# Nanobody design review: a RelE/ParE family toxin

The target is a type II toxin-antitoxin system RelE/ParE family toxin from Gammaproteobacteria.

Target sequence: MGNQSTTIRITKTFDNTVDSAISHLALYTNEDDVIDRVIALINHFETHVLDNPYIYSRCIELTQLGVASVREFNYDGFRILYEVQKNRDDSLTIEVLLLLLQNQSIQNQLIEHCLLYK

Starting nanobody, numbered sequentially along the chain: DVQLVESGGGSVQAGGSLRLSCAASGRTKRVFIMAWFRQAPGKEREFVVAIGRLTGDTSYADSVKGRFTISVDNAKDTVYLQMNSLKPEDTAVYYCAASKSLYPGLTTYQYWGLGTQVTVSS

Predicted complex (target, then binder):
């Protein structure tokens, strides 16, 4: 049985997009309910991605922009964009990049959160 | 809207152990990171350890690695700091802090406790 470990690394950009998603959805529904959905999303993501980091498809929109390394997890109307990085000791790091709502433009979110706010 | 209350501080001889607790109350659902800082007399407040409540990720200052362990009981909104192999240089007021951010590195902490004194004598 292998002893390979997998860890999740939260990026500042992901944190910013989570905050934006909570703020946006709280305009239309109870904030505590939105937070519960985000908690469930993150728990579900962690469970599935730690078990099989490569199971989910690459993000089509980013592949079309020349970035083929980003994968997409979909749950409850949310999209989590992430990468899998193999470390020098053969362990894996899952780098969590963005949270998107189902109808959000990746290009606009990259401009808002990655180019202007780091 | 979030209050943090530390407990468990006290005096102990070098080599001893203490367990600190920090209970969060109020609007705690959005608090995703909890941390311990410490401040010795005449020194700047320094980072000790943080834990992400959802992922369990931890980050320790080099000076405490291997001696201190943070844990969280999400049902009680409480974090614990187990401090073993205590040294006189660990003497400080220990503060609990909390953040609404998921990002543990450069997070600005919005909520702070009043602190609990830890004194380690030779």
């Amino acid at each position: 049985m292998g002893n390979q470990s997998t860890t999740i690394r939260i990026t500042k950009t992901f944190d910013n997009t989570v905050d934006s998603a909570i703020s946006h959805l709280a305009l239309y529904t109870n904030e505590d309910d939105v937070i519960d959905r985000v908690i469930a999303l993150i728990n579900h993501f962690e469970t599935h991605v730690l078990d099989n980091p490569y199971i989910y498809s690459r993000c089509i929109e980013l592949t079309q922009l020349g970035v083929a390394s980003v994968r997409e997890f979909n749950y409850d109307g949310f999209r989590i964009l992430y990468e899998v990085q193999k470390n020098r000791d053969d362990s894996l790091t899952i780098e969590v990049l963005l949270l998107l709502l189902q109808n959000q433009s990746i290009q606009n979110q990259l401009i808002e959160h990655c180019l202007l706010y780091k | 809207d979030v209050q943090l209350v530390e407990s468990g501080g006290g005096s102990v001889q070098a080599g001893g152990s203490l367990r600190l607790s920090c209970a969060a109350s109020g609007r705690t659902k959005r608090v995703f990171i909890m941390a311990w800082f410490r401040q010795a007399p005449g020194k700047e407040r320094e980072f000790v350890v943080a834990i992400g409540r959802l992922t369990g990720d931890t980050s320790y200052a080099d000076s405490v690695k291997g001696r201190f362990t943070i844990s969280v009981d999400n049902a009680k909104d409480t974090v614990y700091l187990q401090m073993n192999s205590l040294k006189p240089e660990d003497t400080a007021v220990y503060y609990c802090a909390a953040s609404k951010s998921l990002y543990p590195g450069l997070t600005t902490y919005q909520y702070w406790g009043l602190g609990t004194q830890v004194t380690v004598s030779s």

All structures and effects on binding described here are computational predictions, not measurements.

## Trial 1: Q110D

In our computational screen, Q110D is predicted to strengthen binding, and it becomes the baseline. Neither glutamine nor aspartate at this CDR3 position keeps a lasting contact with the target, so the contacts do not explain the gain.

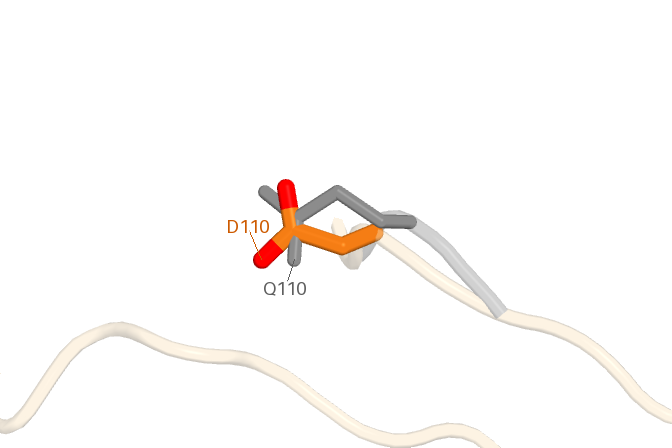
Q110D, with no target residue near enough to draw; close-ups show the old side chain in gray, the new one in orange and target residues in blue. Dashes in these pictures mark polar contacts in a single prediction; the discussion ignores those that don't recur across predictions.

## Trial 2: S101N/P104M

Predicted affinity for the S101N/P104M variant goes down. In CDR3, Ser101 hydrogen-bonds to target Asp15, whereas Asn101 only rests against it. Pro104 grazes target Ile10, and Met104 makes no lasting contact. The binder gains a backbone hydrogen bond from Tyr103 to target Asp15, but its Arg30 leaves target Ile22. Losing the serine's bond may contribute, though neither replacement is tested alone.

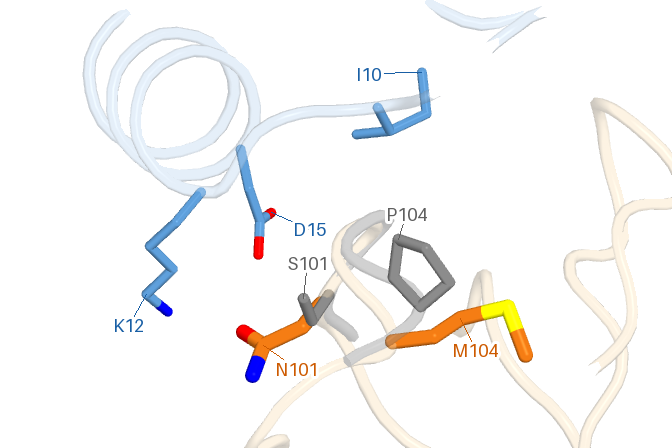
S101N/P104M with target Ile10, Lys12 and Asp15.

## Trial 3: D57N/Y103H

Here D57N/Y103H lowers predicted binding. Asp57 in CDR2 only brushes target Ile8, while Asn57 hydrogen-bonds to that strand residue's backbone. In CDR3, His103 keeps the tyrosine's contacts with target Thr11, Lys12 and Asp15. The smaller ring may cover them less well, but the contacts give no clear reason for the drop.

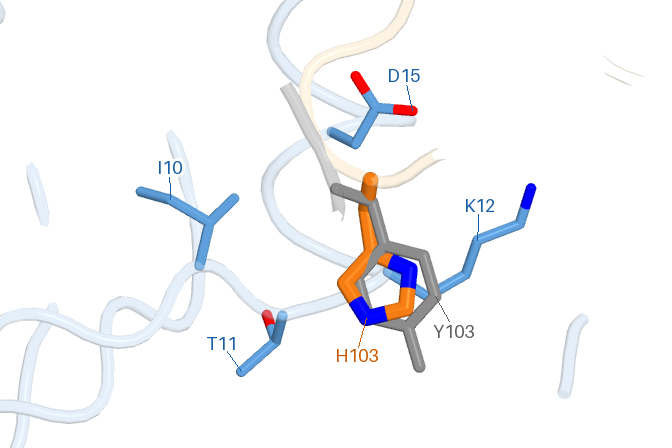
Y103H with target Ile10, Thr11, Lys12 and Asp15.

## Trial 4: D57E/L106T

Carrying D57E/L106T, the binder is improved in predicted binding and becomes the baseline. Where Asp57 skims target Ile8, the longer Glu57 lies against target Arg9 and hydrogen-bonds to the backbone of Ile10. The binder's Thr55 also meets that isoleucine. CDR3 position 106 has no persistent contact before or after. Better reach to the target strand is a plausible explanation, although L106T may contribute.

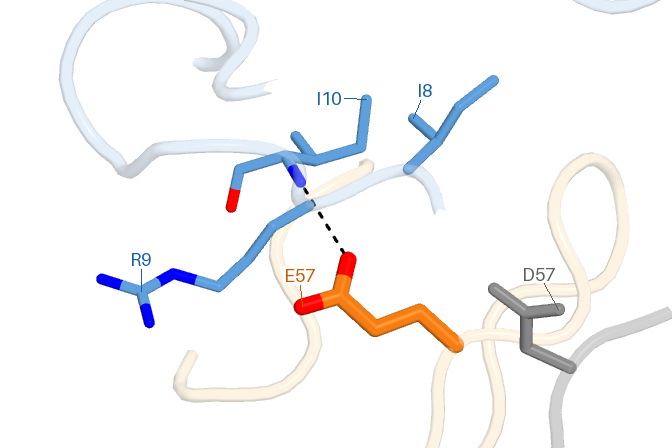
D57E with target Ile8, Arg9 and Ile10.

## Trial 5: L54I/E57I/P104L

According to the prediction, the L54I/E57I/P104L variant binds the target better than the baseline, which it replaces. In CDR2, Ile54 keeps the leucine's contacts with target Ile39 and Ile42. Ile57 trades the glutamate's contacts for nonpolar packing against target Ile8, and the binder's Thr55 leaves target Ile10. Leu104 loses the proline's light touch on Ile10.

In CDR1, Phe32 now meets target Ile22 and Ile35, and Lys29 meets target Asp32. The gain may reflect better seating on the target's isoleucines, but no one replacement can be credited.

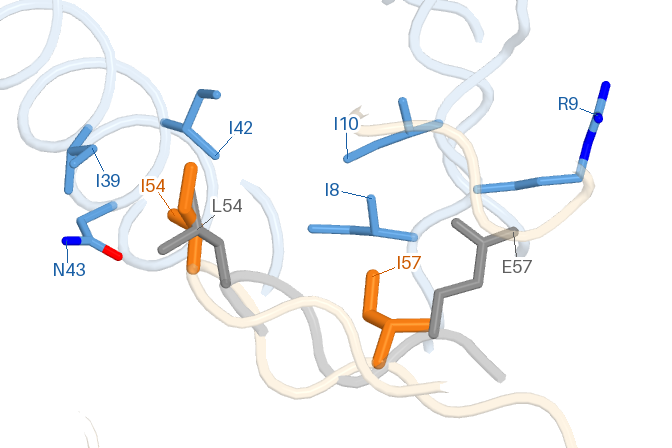
L54I/E57I with target Ile8, Arg9, Ile10, Ile39, Ile42 and Asn43.

## Trial 6: I54L

In our screen, I54L is predicted to leave binding about the same, and the baseline keeps Ile54. Both isomers sit against target Ile39 and Ile42, so either seems to suit this nonpolar helical surface. Some CDR1 contacts drop away at no clear cost, including Arg27's salt bridge to target Glu31 and Phe32's contact with target Ile22.

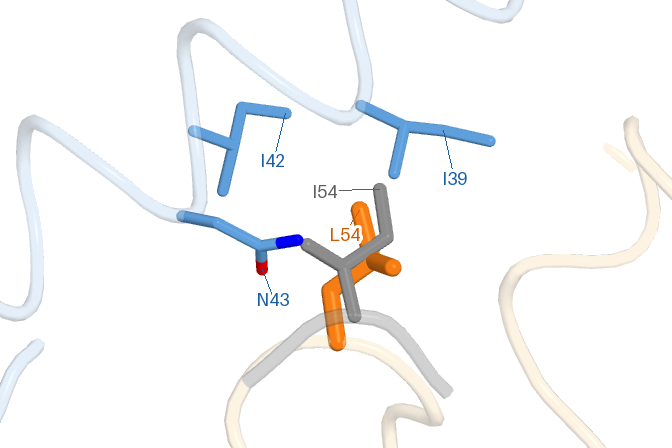
I54L with target Ile39, Ile42 and Asn43.

## Trial 7: T55F/L102M

Predicted affinity for the T55F/L102M variant falls. Thr55 in CDR2 rests against target Glu46, and Phe55 extends to Ile8, Ile10 and Ile42 as well. In CDR3, Met102 keeps the backbone hydrogen bond to target Asp15 and the contacts with Phe14, Val18 and Ile42, but loses the leucine's packing against Ile10 and Asp15. The new ring may crowd the site, or methionine may fill it less well.

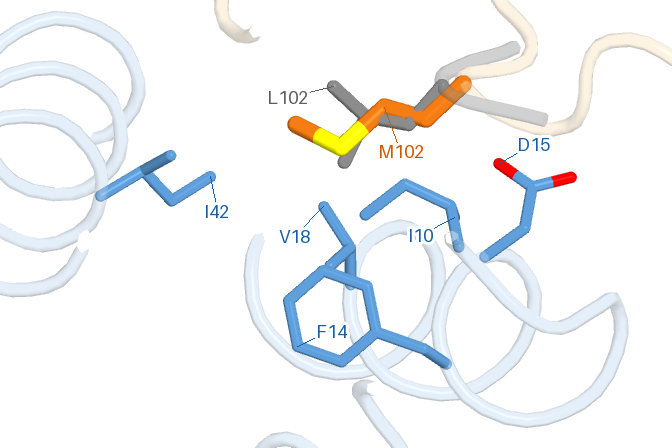
L102M with target Ile10, Phe14, Asp15, Val18 and Ile42.

## Trial 8: I54D/T55H

Here I54D/T55H sharply lowers predicted binding, and the variant cannot be placed reliably on the target. In the baseline, Ile54 covers target Ile39 and Ile42, and Thr55 meets target Glu46. Aspartate would bring a negative charge to a hydrophobic patch near a glutamate. That is a likely penalty, though the histidine may share the blame.

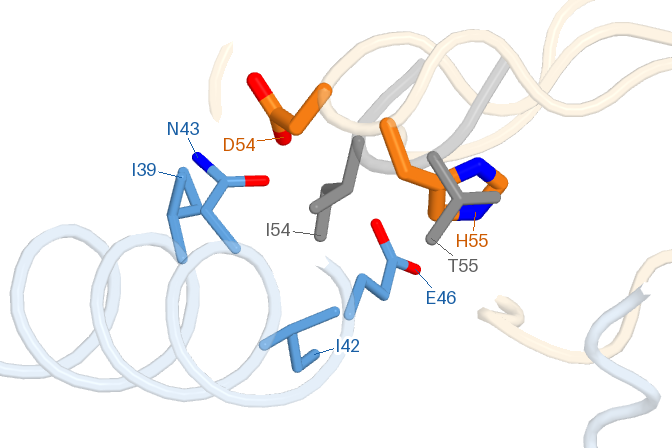
I54D/T55H with target Ile39, Ile42, Asn43 and Glu46.

## Trial 9: T55H/S101H/Y103R

Carrying T55H/S101H/Y103R, the binder is severely impaired in predicted binding. His55 adds a hydrogen bond to target Glu46 and a contact with Ile42. His101 retains a hydrogen bond to target Asp15, and Arg103 keeps the tyrosine's partners while bonding to the backbone of target Ile10.

Elsewhere, Arg30 gains polar contacts, but the binder loses Arg27's salt bridge to target Asp32, Ile57's contact with target Ile8 and Leu102's packing against target Asp15. The new bonds may come at the expense of overall fit.

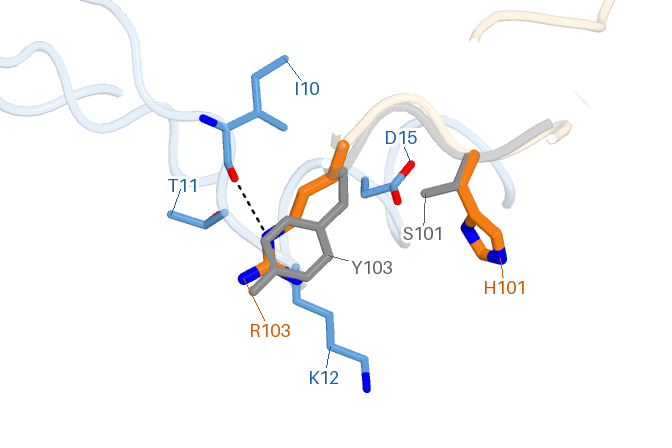
S101H/Y103R with target Ile10, Thr11, Lys12 and Asp15.

## Trial 10: R30V/I54L/T55S

According to the prediction, the R30V/I54L/T55S variant binds worse than the baseline. Arg30 in CDR1 forms a salt bridge with target Asp19 and lies along Ile22 and Ile35, whereas Val30 only skims Ile35. Leu54 holds target Ile42 but not Ile39, and Ser55 scarcely reaches target Glu46. The binder's Phe32 also loses target Ile22 and Ile35. Since I54L alone is about neutral, the shorter side chains at 30 and 55 are the likelier causes.

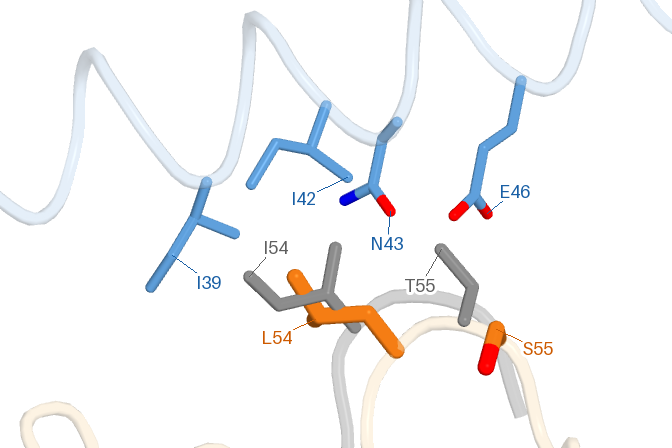
I54L/T55S with target Ile39, Ile42, Asn43 and Glu46.

## Trial 11: T55N/S101N

In our screen, T55N/S101N is predicted to weaken binding greatly. Asn55 replaces the threonine's packing against target Glu46 with a hydrogen bond, while Asn101 gives up the serine's hydrogen bond to target Asp15. The binder's Tyr103 gains a backbone bond to that aspartate, but its Arg27, Ile57 and Leu102 lose the same contacts as in trial 9. Both variants containing Asn101 fare poorly, which suggests, without proving, a preference for serine.

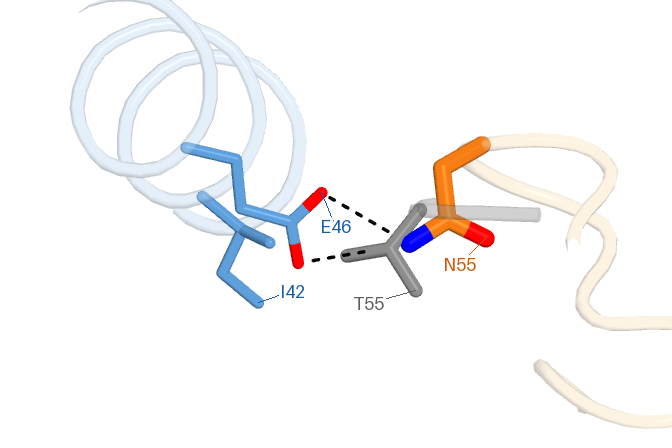
T55N with target Ile42 and Glu46.

## Trial 12: K29W/Y103L

Predicted affinity for the K29W/Y103L variant drops steeply, and no trustworthy binding arrangement emerges. Tryptophan removes CDR1 Lys29, which lies beside target Asp32 and forms a salt bridge with Asp36. Leucine removes the ring that covers target Thr11, Lys12 and Asp15. Either loss could matter, and their effects cannot be separated.

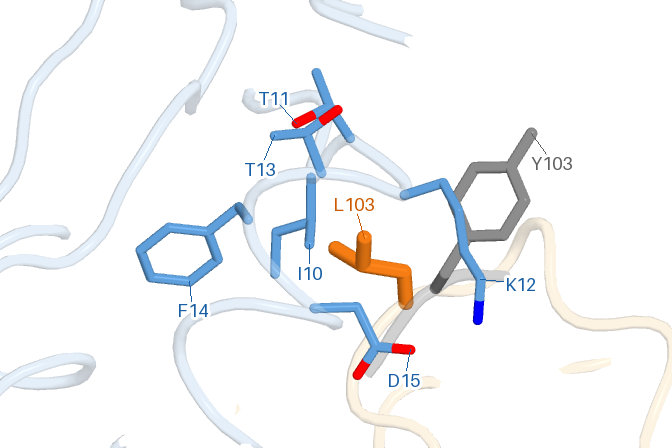
Y103L, laid onto the baseline's pose, with target Ile10 through Asp15.

## Trial 13: I54L/I57D/T106L

Here I54L/I57D/T106L, which restores the starting residues at these positions, lowers predicted binding. Leu54 still contacts target Ile39 and Ile42, but Asp57 only brushes target Ile8, where Ile57 sits against it. Leu106 gains a faint touch on target Lys12, and the binder's Phe32 leaves target Ile22. With I54L about neutral alone, the lost packing at 57 is a reasonable suspect, though position 106 is not excluded.

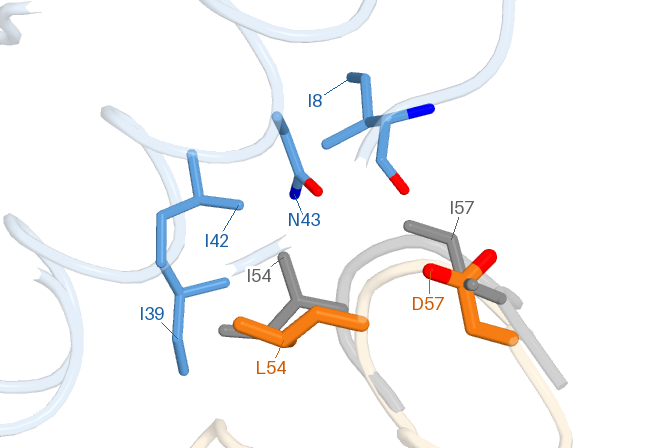
I54L/I57D with target Ile8, Ile39, Ile42 and Asn43.

## Trial 14: R27N/S101A/L102S

Carrying R27N/S101A/L102S, the binder is heavily impaired in predicted binding, and its placement is uncertain. Asn27 lacks the charge behind CDR1 Arg27's salt bridges to target Glu31 and Asp32. Ala101 lacks the hydroxyl for bonding to target Asp15. Ser102 is probably too small and polar to replace leucine among target Ile10, Phe14, Val18 and Ile42. Any of these could contribute.

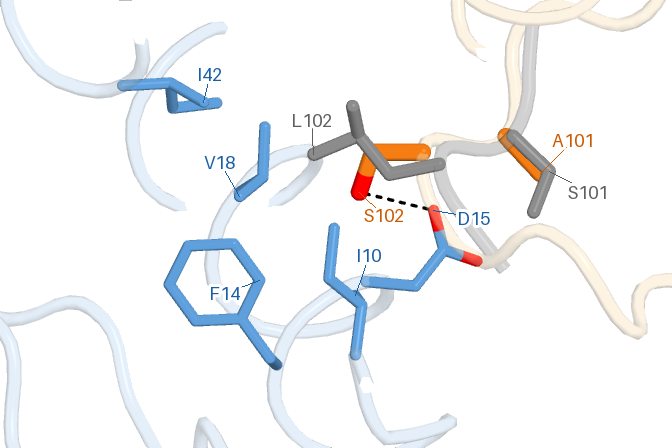
S101A/L102S with target Ile10, Phe14, Asp15, Val18 and Ile42.

## Trial 15: R27H/R30Y/Y103V

According to the prediction, the R27H/R30Y/Y103V variant binds far worse than the baseline, with no dependable model of the complex. It removes the CDR1 arginines that pair with target Glu31, Asp32 and Asp19, and shortens the side chain lying over target Thr11, Lys12 and Asp15. Reduced charge complementarity and reduced coverage are both plausible causes.

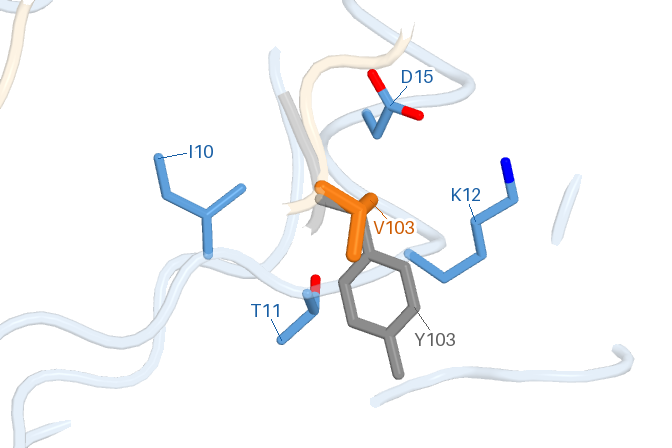
Y103V, laid onto the baseline's pose, with target Ile10, Thr11, Lys12 and Asp15.

## Trial 16: Y103Q

In our screen, Y103Q is predicted to weaken binding. Gln103 keeps the contacts with target Thr11, Lys12 and Asp15 and adds a hydrogen bond to the backbone of Ile10. Yet the binder's Arg27, Ile57 and Leu102 again lose the contacts lost in trial 9. This isolated replacement suggests that tyrosine's broad ring seats the binder better than a flexible polar chain, even one with an extra bond.

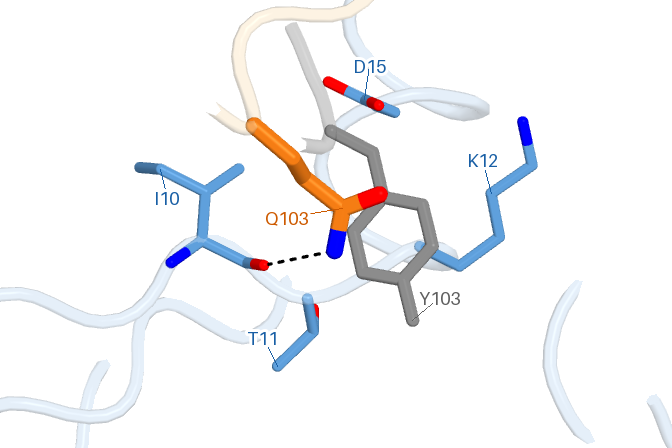
Y103Q with target Ile10, Thr11, Lys12 and Asp15.

## Trial 17: L102K

Predicted affinity for the L102K variant goes down sharply. Leu102 nestles among target Ile10, Phe14, Val18 and Ile42, with its backbone bonded to Asp15. With Lys102, the binder adopts a different pose, in which the lysine forms a salt bridge with target Glu31. The original hydrophobic site probably cannot accommodate the charge.

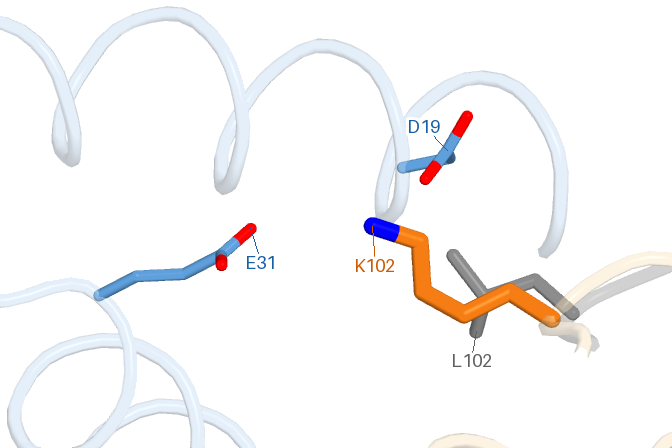
L102K with target Asp19 and Glu31, the old binder laid onto the new pose.

## Trial 18: F32I

Here F32I greatly lowers predicted binding. The CDR1 phenylalanine spans target Ile22, Ile35 and Ile39, while isoleucine holds none of them. The binder's Lys29 leaves target Asp32 and its Thr55 leaves target Glu46, although Arg30 gains a salt bridge to target Glu31. Hydrophobicity alone appears insufficient, and the ring's reach and shape probably matter.

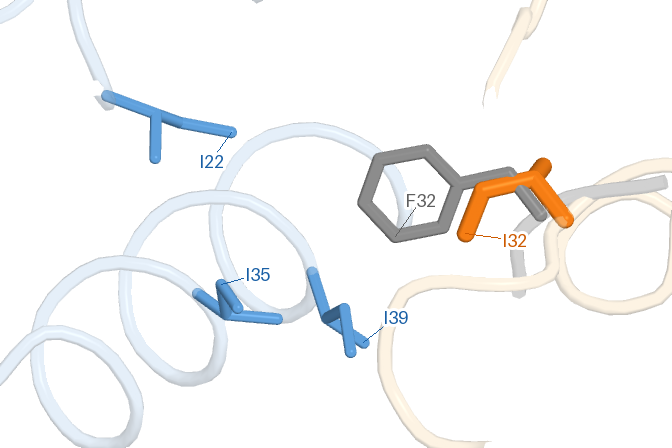
F32I with target Ile22, Ile35 and Ile39.

## Trial 19: F32Y/I54V

Carrying F32Y/I54V, the binder is strongly impaired in predicted binding. Tyr32 only grazes target Ile22, Ile35 and Ile39, which phenylalanine engages closely. Val54 retains target Ile39 and Ile42, while the binder's Leu102 loses target Phe14. Tyrosine's hydroxyl may fit poorly in this nonpolar patch, but the smaller valine could also contribute.

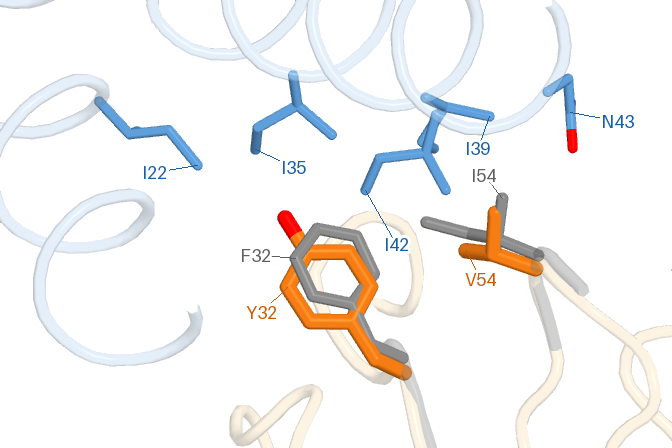
F32Y/I54V with target Ile22, Ile35, Ile39, Ile42 and Asn43.

## What the predictions favor

The best design is the baseline from trial 5, which differs from the start by L54I/D57I/P104L/L106T/Q110D. It is predicted to bind far better than the starting nanobody, and its interface is modelled with confidence.

Final sequence: DVQLVESGGGSVQAGGSLRLSCAASGRTKRVFIMAWFRQAPGKEREFVVAIGRITGITSYADSVKGRFTISVDNAKDTVYLQMNSLKPEDTAVYYCAASKSLYLGTTTYDYWGLGTQVTVSS

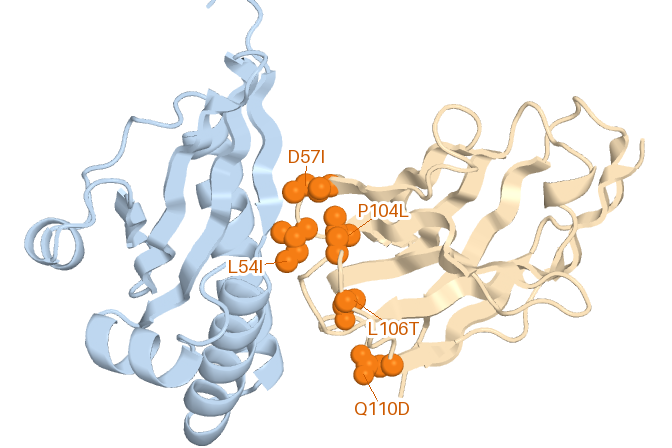
The final complex, with the target in pale blue, the binder in pale orange and side chains that differ from the start as orange spheres.

The predictions favor closely fitting nonpolar side chains over the target's hydrophobic surface. The clearest evidence is for binder Leu102, among target Ile10, Phe14, Val18 and Ile42, and binder Phe32, across target Ile22, Ile35 and Ile39. Tyrosine is preferred at binder position 103, over target Thr11, Lys12 and Asp15. Position 54 accepts isoleucine or leucine against target Ile39 and Ile42, and binder Ile57 appears to suit target Ile8.

Around this core, the favored design meets acidic residues with positive charge: binder Arg27 with target Glu31 and Asp32, Lys29 with Asp36, and Arg30 with Asp19. It keeps small hydroxyl-bearing residues at binder positions 101 and 55, facing target Asp15 and Glu46 respectively. These preferences are less certain because they rest on combined replacements. Binder Leu104, Thr106 and Asp110 are carried along without a direct contact to explain any benefit.

The predictions argue against putting charge into the hydrophobic sites at 102 and probably 54, replacing the rings at 32 and 103, and removing CDR1's basic residues. They also caution against counting an added hydrogen bond or salt bridge as progress when the existing packing loosens.